# Nanobody substitutions at the HypA interface

The target is the hydrogenase maturation nickel metallochaperone HypA from Chloroflexota.

Target sequence: MLDGNAIAGILYDLFSVEMTLAPVECAACGSISAVGRLLAFVESPGYVIRCPDCQGIIMRLAVTPGEIYLDVRGASYLCIPRKDQA

Starting nanobody, numbered sequentially along its chain: QVQLVESGGGLVQAGGSLRLSCAASGSTSSIGLVGWYRQAPGKQREVVATSDRKGNNVYADSVKGRFTISRDNDKNTVDLQMNNLKPEDTADYYCRAFQRGEHRGMISYWGQGTQVTVSS

The predicted pose of the binder on its target:
């Protein structure tokens, strides 16, 4: 069992910003956590990311040579910092 | 409705320490995640540290080992202890609280900020 730091690189590839401090709300129980504190489970070819409070799935990631598949149906909100808003 | 008021900012020499405090009032029972953010002149506002309701903390790489966030759910305060301060820590520091909104998901509130200046 890992934490959300295990997927930090993948999320950086997707969002082009550091995501470990990004707030996320669990759709199942309403708990608000930083992404870096979520529970991460290796599920080849990617990860299942679970809420630390209720263990409901918040995100799923699958990584292939050509694509990254992201399922966020278990996150009611993900607060993503923006880059280059000067 | 949540109001956040920061305090503790000021001028400090490099290598020094400063403790920021954020007091929350209003409808505070459903505050989940709290954090400290900062904005240096000419820069985008950035997250420095967060603390969830269970006391689990996450820090930006630039402050790890030097800053400590602490949260008191009974007093509705969140503090940021800043040690070994560097001139690059100079910024306006803002407290932010995230709350589950009914039916609409996550909402957040900002304080008005407190200035920290670190002289070389």

All structures and binding effects here are computed and would need confirming by experiment.

## Gln99Phe/Arg100Tyr

In the binder's CDR3 loop, Gln99 grazes target Ile32, while Arg100 forms a salt bridge with target Glu25, hydrogen-bonds to the Cys29 backbone and rests on Gly30. What happens when both become aromatic?

Prediction: The mutant is predicted to bind far worse than the starting design, and no reliable pose emerges. Losing the charge pair is a plausible cause, though the two substitutions cannot be separated.

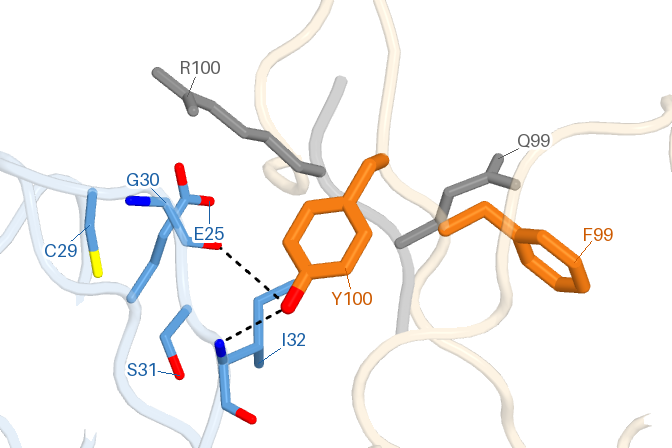
Gln99Phe/Arg100Tyr, with old side chains in gray, new ones in orange, and target residues including Glu25, Cys29 and Ile32 in blue. The close-ups each come from a single predicted structure, whose polar contacts are dashed; some don't hold up in repeat predictions, and the text doesn't count them.

## Gln99Tyr/Gly105Tyr/Met106Lys

Binder Met106 lies against target Pro23, Ile32, Tyr77 and Cys79, and its backbone hydrogen-bonds to Glu25. Binder Gln99 and Gly105 only brush this area. How do two tyrosines and a lysine fare?

Prediction: Computed binding stays about level, so the starting design is kept. Lys106 and Tyr105 make no lasting contact, and Tyr99 only skims the surface. Binder Ile107 now meets target Tyr77 and Cys79, which may compensate for the missing methionine.

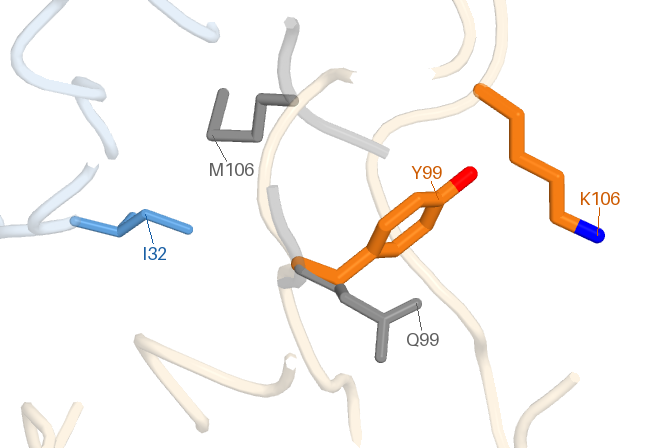
Gln99Tyr/Met106Lys near target Ile32, with the old binder overlaid on the new pose.

## Gly101Leu/Glu102Arg/Arg104Gly

Binder Gly101 and Glu102 have no stable partners on HypA, while the Arg104 backbone hydrogen-bonds to target Tyr77. What follows from changing all three?

Prediction: The modelled interface deteriorates sharply, leaving no dependable pose. The old contacts do not explain this, although relocating a flexible glycine may alter the shape of CDR3.

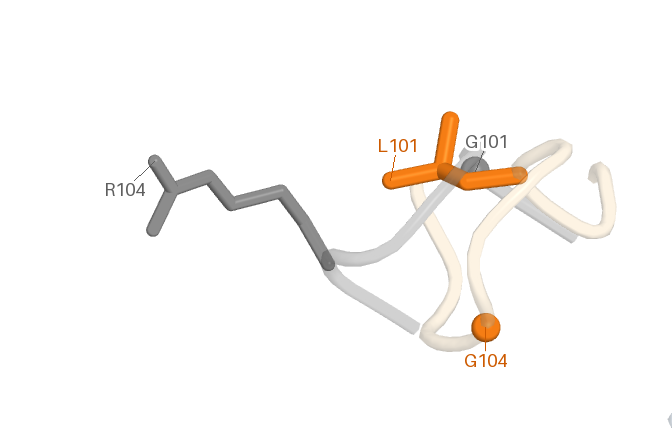
Gly101Leu/Arg104Gly, with the mutant overlaid on the earlier pose.

## Lys54Tyr/Phe98Gly/Gln99Phe

Binder Lys54, in CDR2, forms a salt bridge with target Asp53. In CDR3, Phe98 sits against target Pro23, Ile32 and Cys79, and Gln99 grazes Ile32. How does replacing these three affect binding?

Prediction: Computed binding goes down steeply, and the mutant cannot be placed with confidence. Removing both a charge pair and a hydrophobic ring could account for this, in unknown proportions.

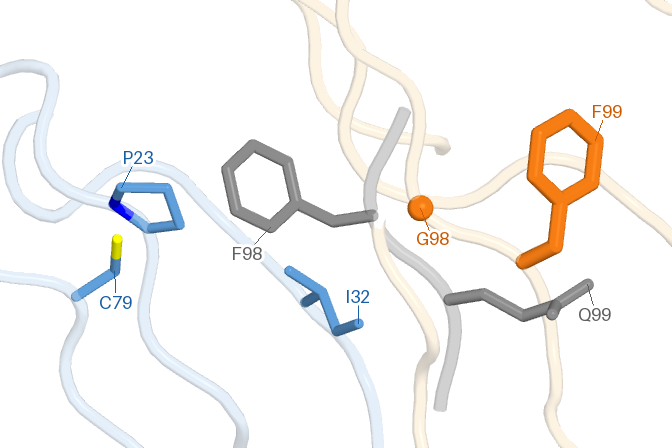
Phe98Gly/Gln99Phe overlaid on the earlier pose, beside target Pro23, Ile32 and Cys79.

## Asn56Thr/Asn57Ser

In CDR2, Asn56 leans on target Arg37 and hydrogen-bonds to it, while Asn57 hardly reaches it. What do two small hydroxyl side chains do here?

Prediction: The modelled interaction is essentially unchanged, and the pair is not adopted. Thr56 still touches target Arg37 without the hydrogen bond, and Ser57 has no regular partner. That bond therefore seems dispensable.

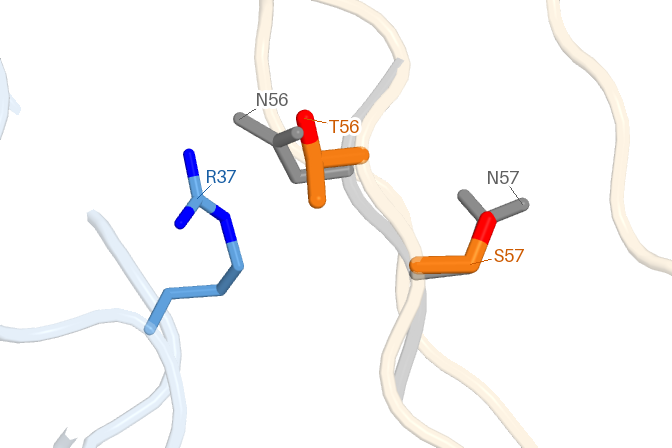
Asn56Thr/Asn57Ser beside target Arg37.

## Leu33Tyr/Val58Phe

Binder Leu33, in CDR1, nestles against target Pro23, Ile32 and Ser33. Binder Val58, in CDR2, meets target Leu21 and Arg37. What is the effect of aromatic rings at both sites?

Prediction: The pair is predicted to impair binding severely, with no trustworthy pose. One or both rings may be too bulky for sites that accommodate smaller aliphatic groups.

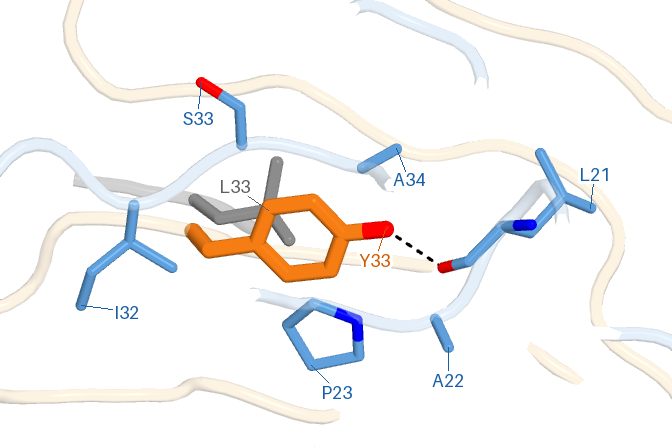
Leu33Tyr among target residues including Pro23, Ile32 and Ser33.

## Phe98Glu/Arg104Thr

Binder Phe98 covers target Pro23, Ile32 and Cys79, and binder Arg104 bonds to target Tyr77 through its backbone. How do glutamate and threonine compare?

Prediction: The modelled interaction gets much weaker, and the pose becomes uncertain. A carboxylate is costly to bury against a nonpolar patch, making Phe98Glu the likelier cause, though it is not tested alone.

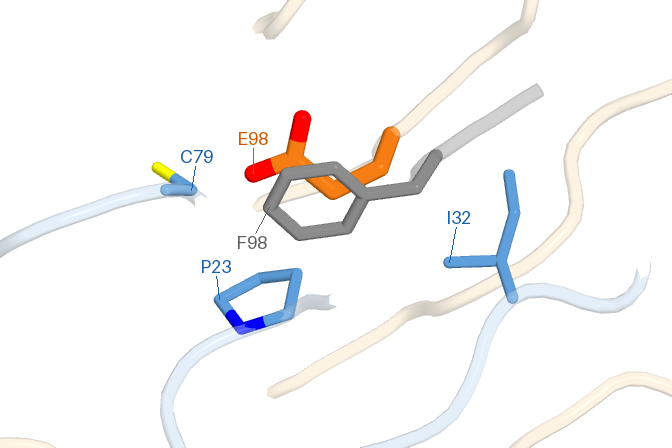
Phe98Glu facing target Pro23, Ile32 and Cys79.

## Gly32Lys

Binder Gly32, in CDR1, makes only glancing contact with target Ile32. What does a long, positively charged side chain change?

Prediction: Computed binding hardly moves, and the starting design remains the best so far. Lys32 lies along target Ile32, while binder Met106 trades target Cys79 for Val24. The extra packing appears to bring little net benefit.

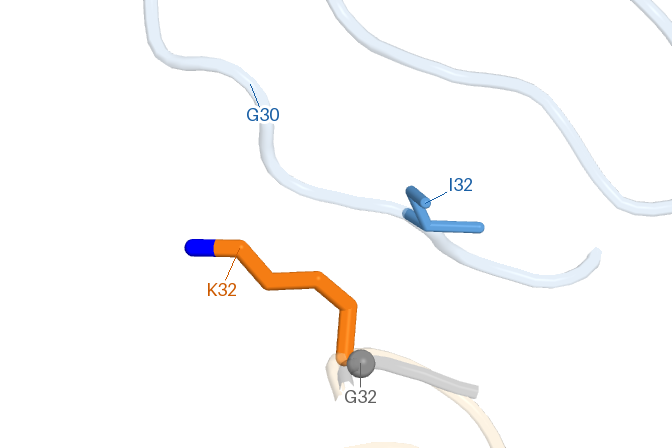
Gly32Lys beside target Gly30 and Ile32.

## Asn57Lys/Phe98Ser/Arg104Gln

Binder Asn57 brushes target Arg37, Phe98 occupies the patch around target Pro23, and the Arg104 backbone bonds to target Tyr77. What comes of substituting them together?

Prediction: This mutant is predicted to bind much worse and has no credible pose. Glycine, glutamate and serine at binder position 98 all accompany large losses, suggesting that the ring matters, although each comes with other substitutions.

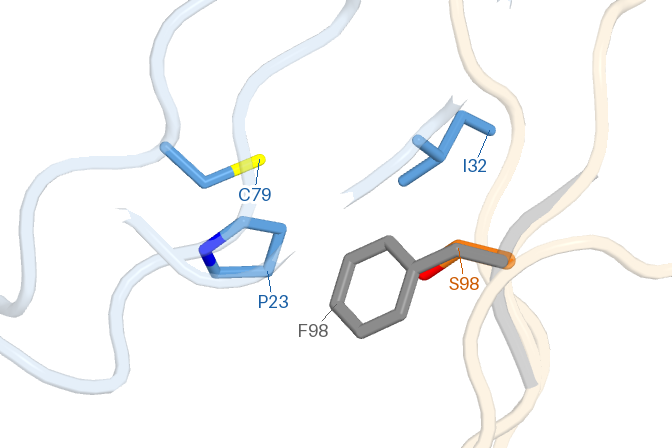
Phe98Ser facing target Pro23, Ile32 and Cys79.

## Asn56Glu

Binder Asn56 touches target Arg37 and shares a hydrogen bond with it. What if this neutral amide becomes a longer, acidic side chain?

Prediction: The modelled interface improves, and Asn56Glu is carried forward in the best design so far. Glu56 stays against target Arg37 and forms a salt bridge with it. Since neutral threonine brings no gain in Asn56Thr/Asn57Ser, complementary charge is the likely advantage.

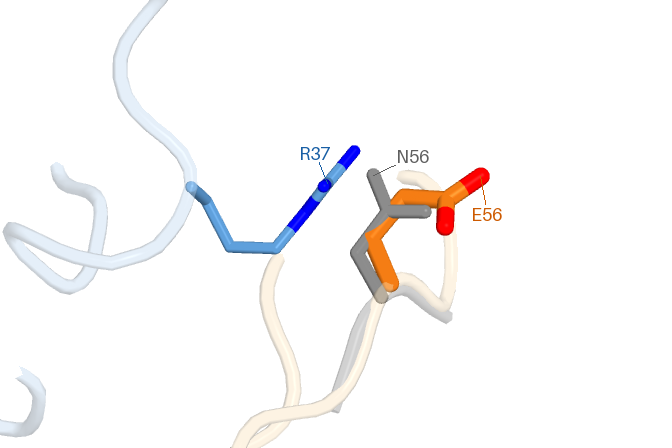
Asn56Glu beside target Arg37.

## Gly32Lys/Val58Ala

In the Asn56Glu design, binder Val58 contacts target Thr20, Leu21, Ala34 and Arg37, and binder Gly32 skims target Ile32. What results from lengthening position 32 while shortening 58?

Prediction: Computed binding is about the same as for the best design so far, which is retained. Ala58 keeps only target Arg37, Lys32 rests on target Ile32, and binder Met106 again exchanges target Cys79 for Val24. A smaller residue seems tolerable at 58, at least alongside Lys32.

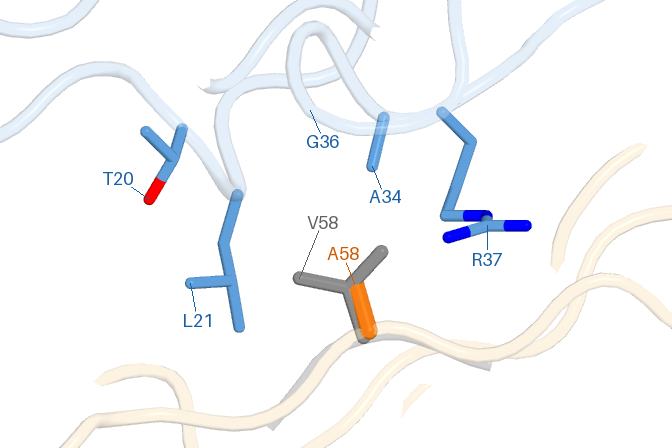
Val58Ala among target residues including Thr20, Leu21, Ala34 and Arg37.

## Arg104Asn

In the best design so far, binder Arg104 only grazes target Tyr77. How does a shorter, neutral asparagine perform?

Prediction: The mutant is predicted to bind about equally well and is set aside. Asn104 likewise grazes target Tyr77, and binder Met106 loses its backbone bond to target Glu25. The arginine side chain apparently contributes little.

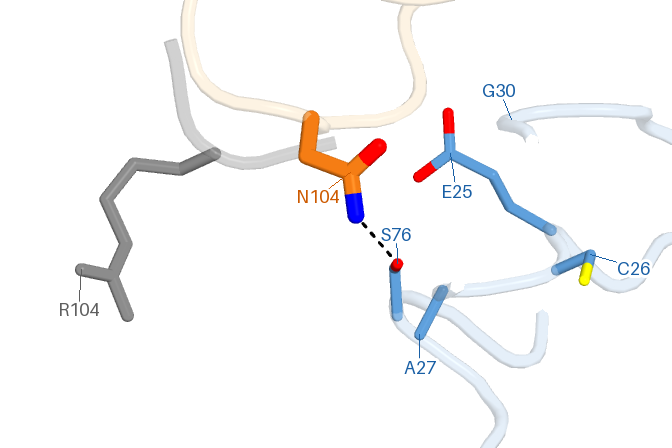
Arg104Asn near target Glu25, Cys26, Ala27, Gly30 and Ser76, with the old binder overlaid on the new pose.

## Gly101Ser/Ile107Thr

Neither Gly101 nor Ile107 of the binder touches HypA consistently. What happens when both become small polar residues?

Prediction: The modelled interface holds steady, and neither substitution is kept. Ser101 and Thr107 also lack persistent contacts, which probably explains the tolerance.

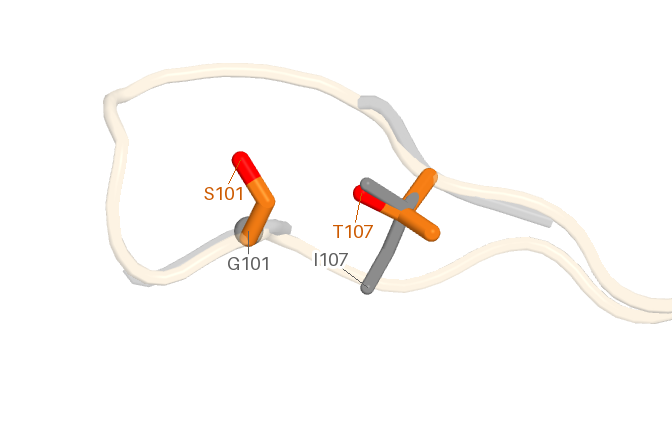
Gly101Ser/Ile107Thr in the binder.

## Arg104Gln

Binder Arg104 sits at the edge of target Tyr77. Does glutamine, neutral but longer than asparagine, alter the picture?

Prediction: Computed binding shows no clear change, so arginine stays. The Gln104 backbone hydrogen-bonds to target Tyr77, while binder Glu56 loses its salt bridge with target Arg37. These changes may offset each other, or both may be minor.

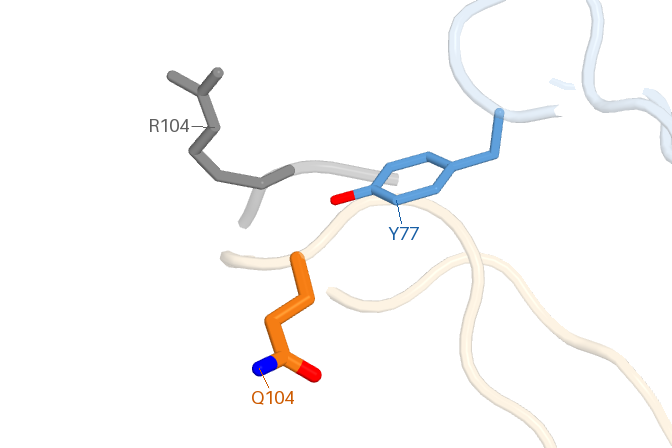
Arg104Gln beside target Tyr77.

## Gly32Lys/Gly55Asn

Binder Gly32 lightly touches target Ile32, and Gly55 in CDR2 has no settled contact. What does giving both glycines a side chain do?

Prediction: Computed binding goes up, and both substitutions join Asn56Glu in the best design so far. Lys32 presses on target Ile32, while Asn55 finds no stable partner. Binder Met106 shifts from target Cys79 to Val24, and binder Glu56 loses its salt bridge.

These contacts do not explain the gain. Because Gly32Lys makes little difference in earlier mutants, Asn55 or the combination may help indirectly, perhaps through loop shape.

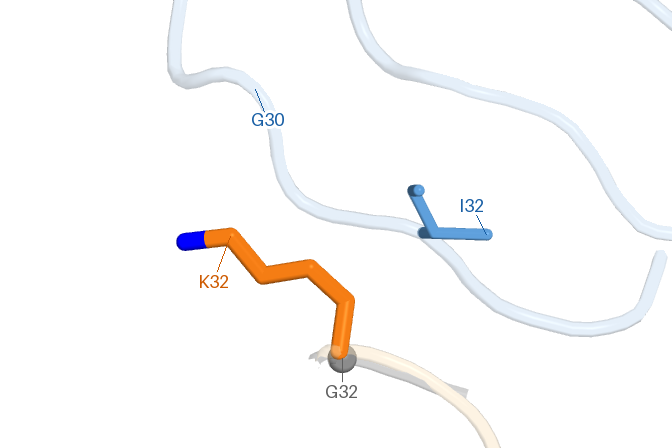
Gly32Lys next to target Gly30 and Ile32.

## Val34Met/Gln99Leu/Glu102Gly

Binder Val34 in CDR1 and Glu102 in CDR3 make no sustained contact, and Gln99 just reaches target Ile32. How does the design respond to changing all three?

Prediction: The modelled interaction gets stronger, and all three are carried forward. Met34 has no steady partner, and Leu99 only grazes target Ile32. New hydrogen bonds run from the binder backbone at Gly101 to target Glu25, and at Gly102 and Gly105 to target Tyr77.

Meanwhile, binder Arg100, Arg104 and Met106 give up contacts with target Glu25, Tyr77 and Val24, respectively. The added glycine may let CDR3 settle differently, but no single substitution can be credited.

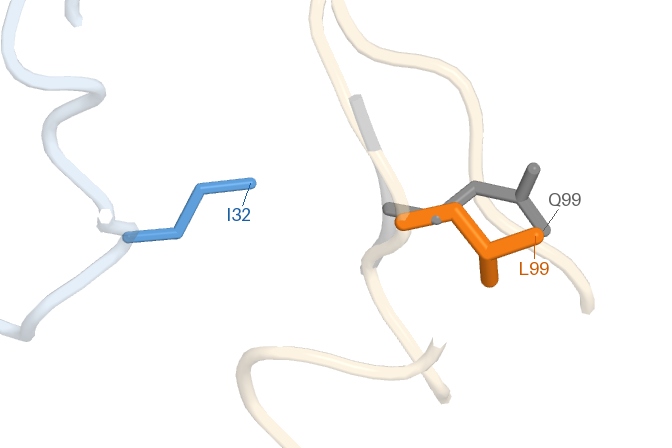
Gln99Leu beside target Ile32.

## Asn57Gln/Met106Asn

Binder Met106 now rests on target Pro23, Ile32 and Tyr77, while binder Asn57 brushes target Arg37. What follows when 106 becomes an amide and the amide at 57 lengthens?

Prediction: The modelled interface deteriorates greatly. Gln57 still brushes target Arg37, but Asn106 makes no lasting contact, and binder Gly102 and Gly105 lose their bonds to target Tyr77. Methionine probably anchors the loop. Its loss is tolerated in the earlier Met106Lys mutant, where Ile107 steps in, but no such replacement appears here.

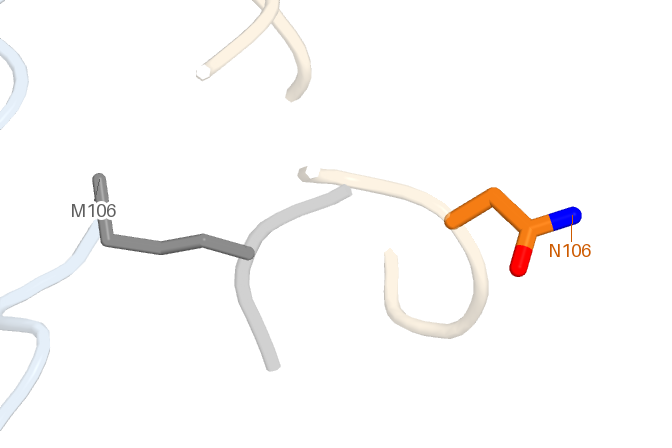
Met106Asn, with the old binder overlaid on the new pose.

## Asp52Trp/His103Phe/Gly105Asp

Binder Asp52, in CDR2, forms a salt bridge with target Arg37. In CDR3, His103 skims target Tyr77, and the Gly105 backbone bonds to it. What do two aromatic residues and an aspartate do?

Prediction: Together they are predicted to impair binding heavily, and no reliable pose remains. Tryptophan removes a charge pair and may crowd the site, while aspartate may restrict CDR3. Their separate effects are unknown.

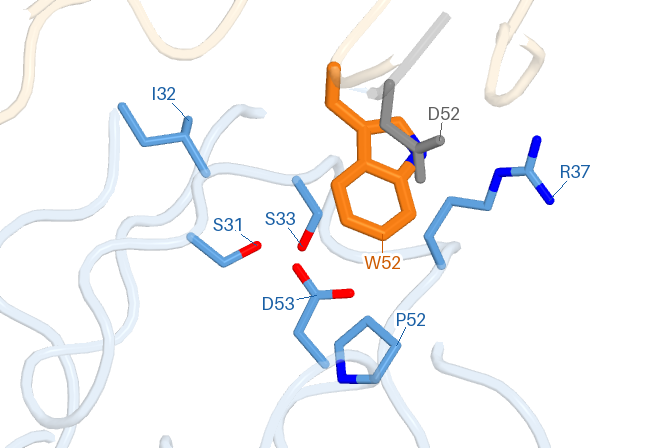
Asp52Trp among target residues including Ser33, Arg37 and Asp53.

## What the predictions favor against HypA

The best design overall carries Gly32Lys/Val34Met/Gly55Asn/Asn56Glu/Gln99Leu/Glu102Gly and is predicted to bind far better than the starting nanobody, with a confidently modelled interface.

Final sequence: QVQLVESGGGLVQAGGSLRLSCAASGSTSSIKLMGWYRQAPGKQREVVATSDRKNENVYADSVKGRFTISRDNDKNTVDLQMNNLKPEDTADYYCRAFLRGGHRGMISYWGQGTQVTVSS

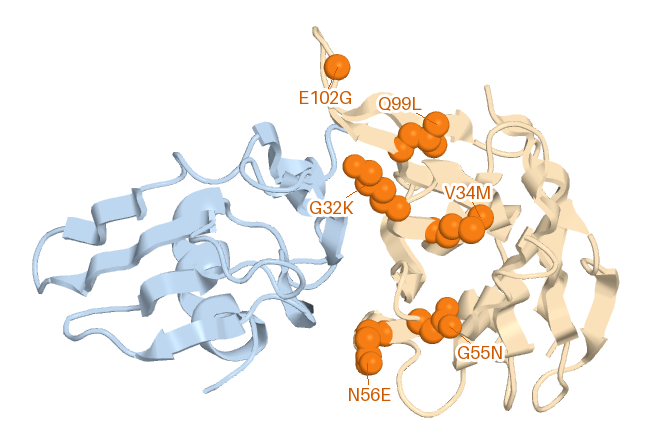
The final complex, with the target in pale blue, the binder in pale orange and substituted side chains as orange spheres.

The predictions favor hydrophobic cover for target Pro23 and Ile32, supplied by binder Leu33, Phe98 and Met106. Of these, Phe98 also reaches target Cys79, and Met106 reaches target Tyr77. Binder Lys32 borders this patch and hydrogen-bonds to the backbone of target Gly30. Small nonpolar binder residues, Val47 and Val58, cover target Leu21.

In CDR2, the models favor complementary charges: Asp52 and Glu56 pair with target Arg37, and Lys54 with target Asp53. Asn56Glu is the only gain traced to a single substitution. Its salt bridge comes and goes between models but is present in the final one.

In CDR3, the favored design uses backbone hydrogen bonds from Gly101 to target Glu25, and from Gly102 and Gly105 to target Tyr77. Framework Gln44 adds bonds to the backbone of target Arg82 and Asp84. Binder Asp61 lies near target Glu18, a possible repulsion that remains untested.

Binder position 104 accepts neutral amides with little computed effect. The predictions argue against small or charged residues at 98, polar residues at 106 without replacement packing, and aromatic bulk at 33, 52, 58 or 100, although each of these warnings rests on mutants with several substitutions.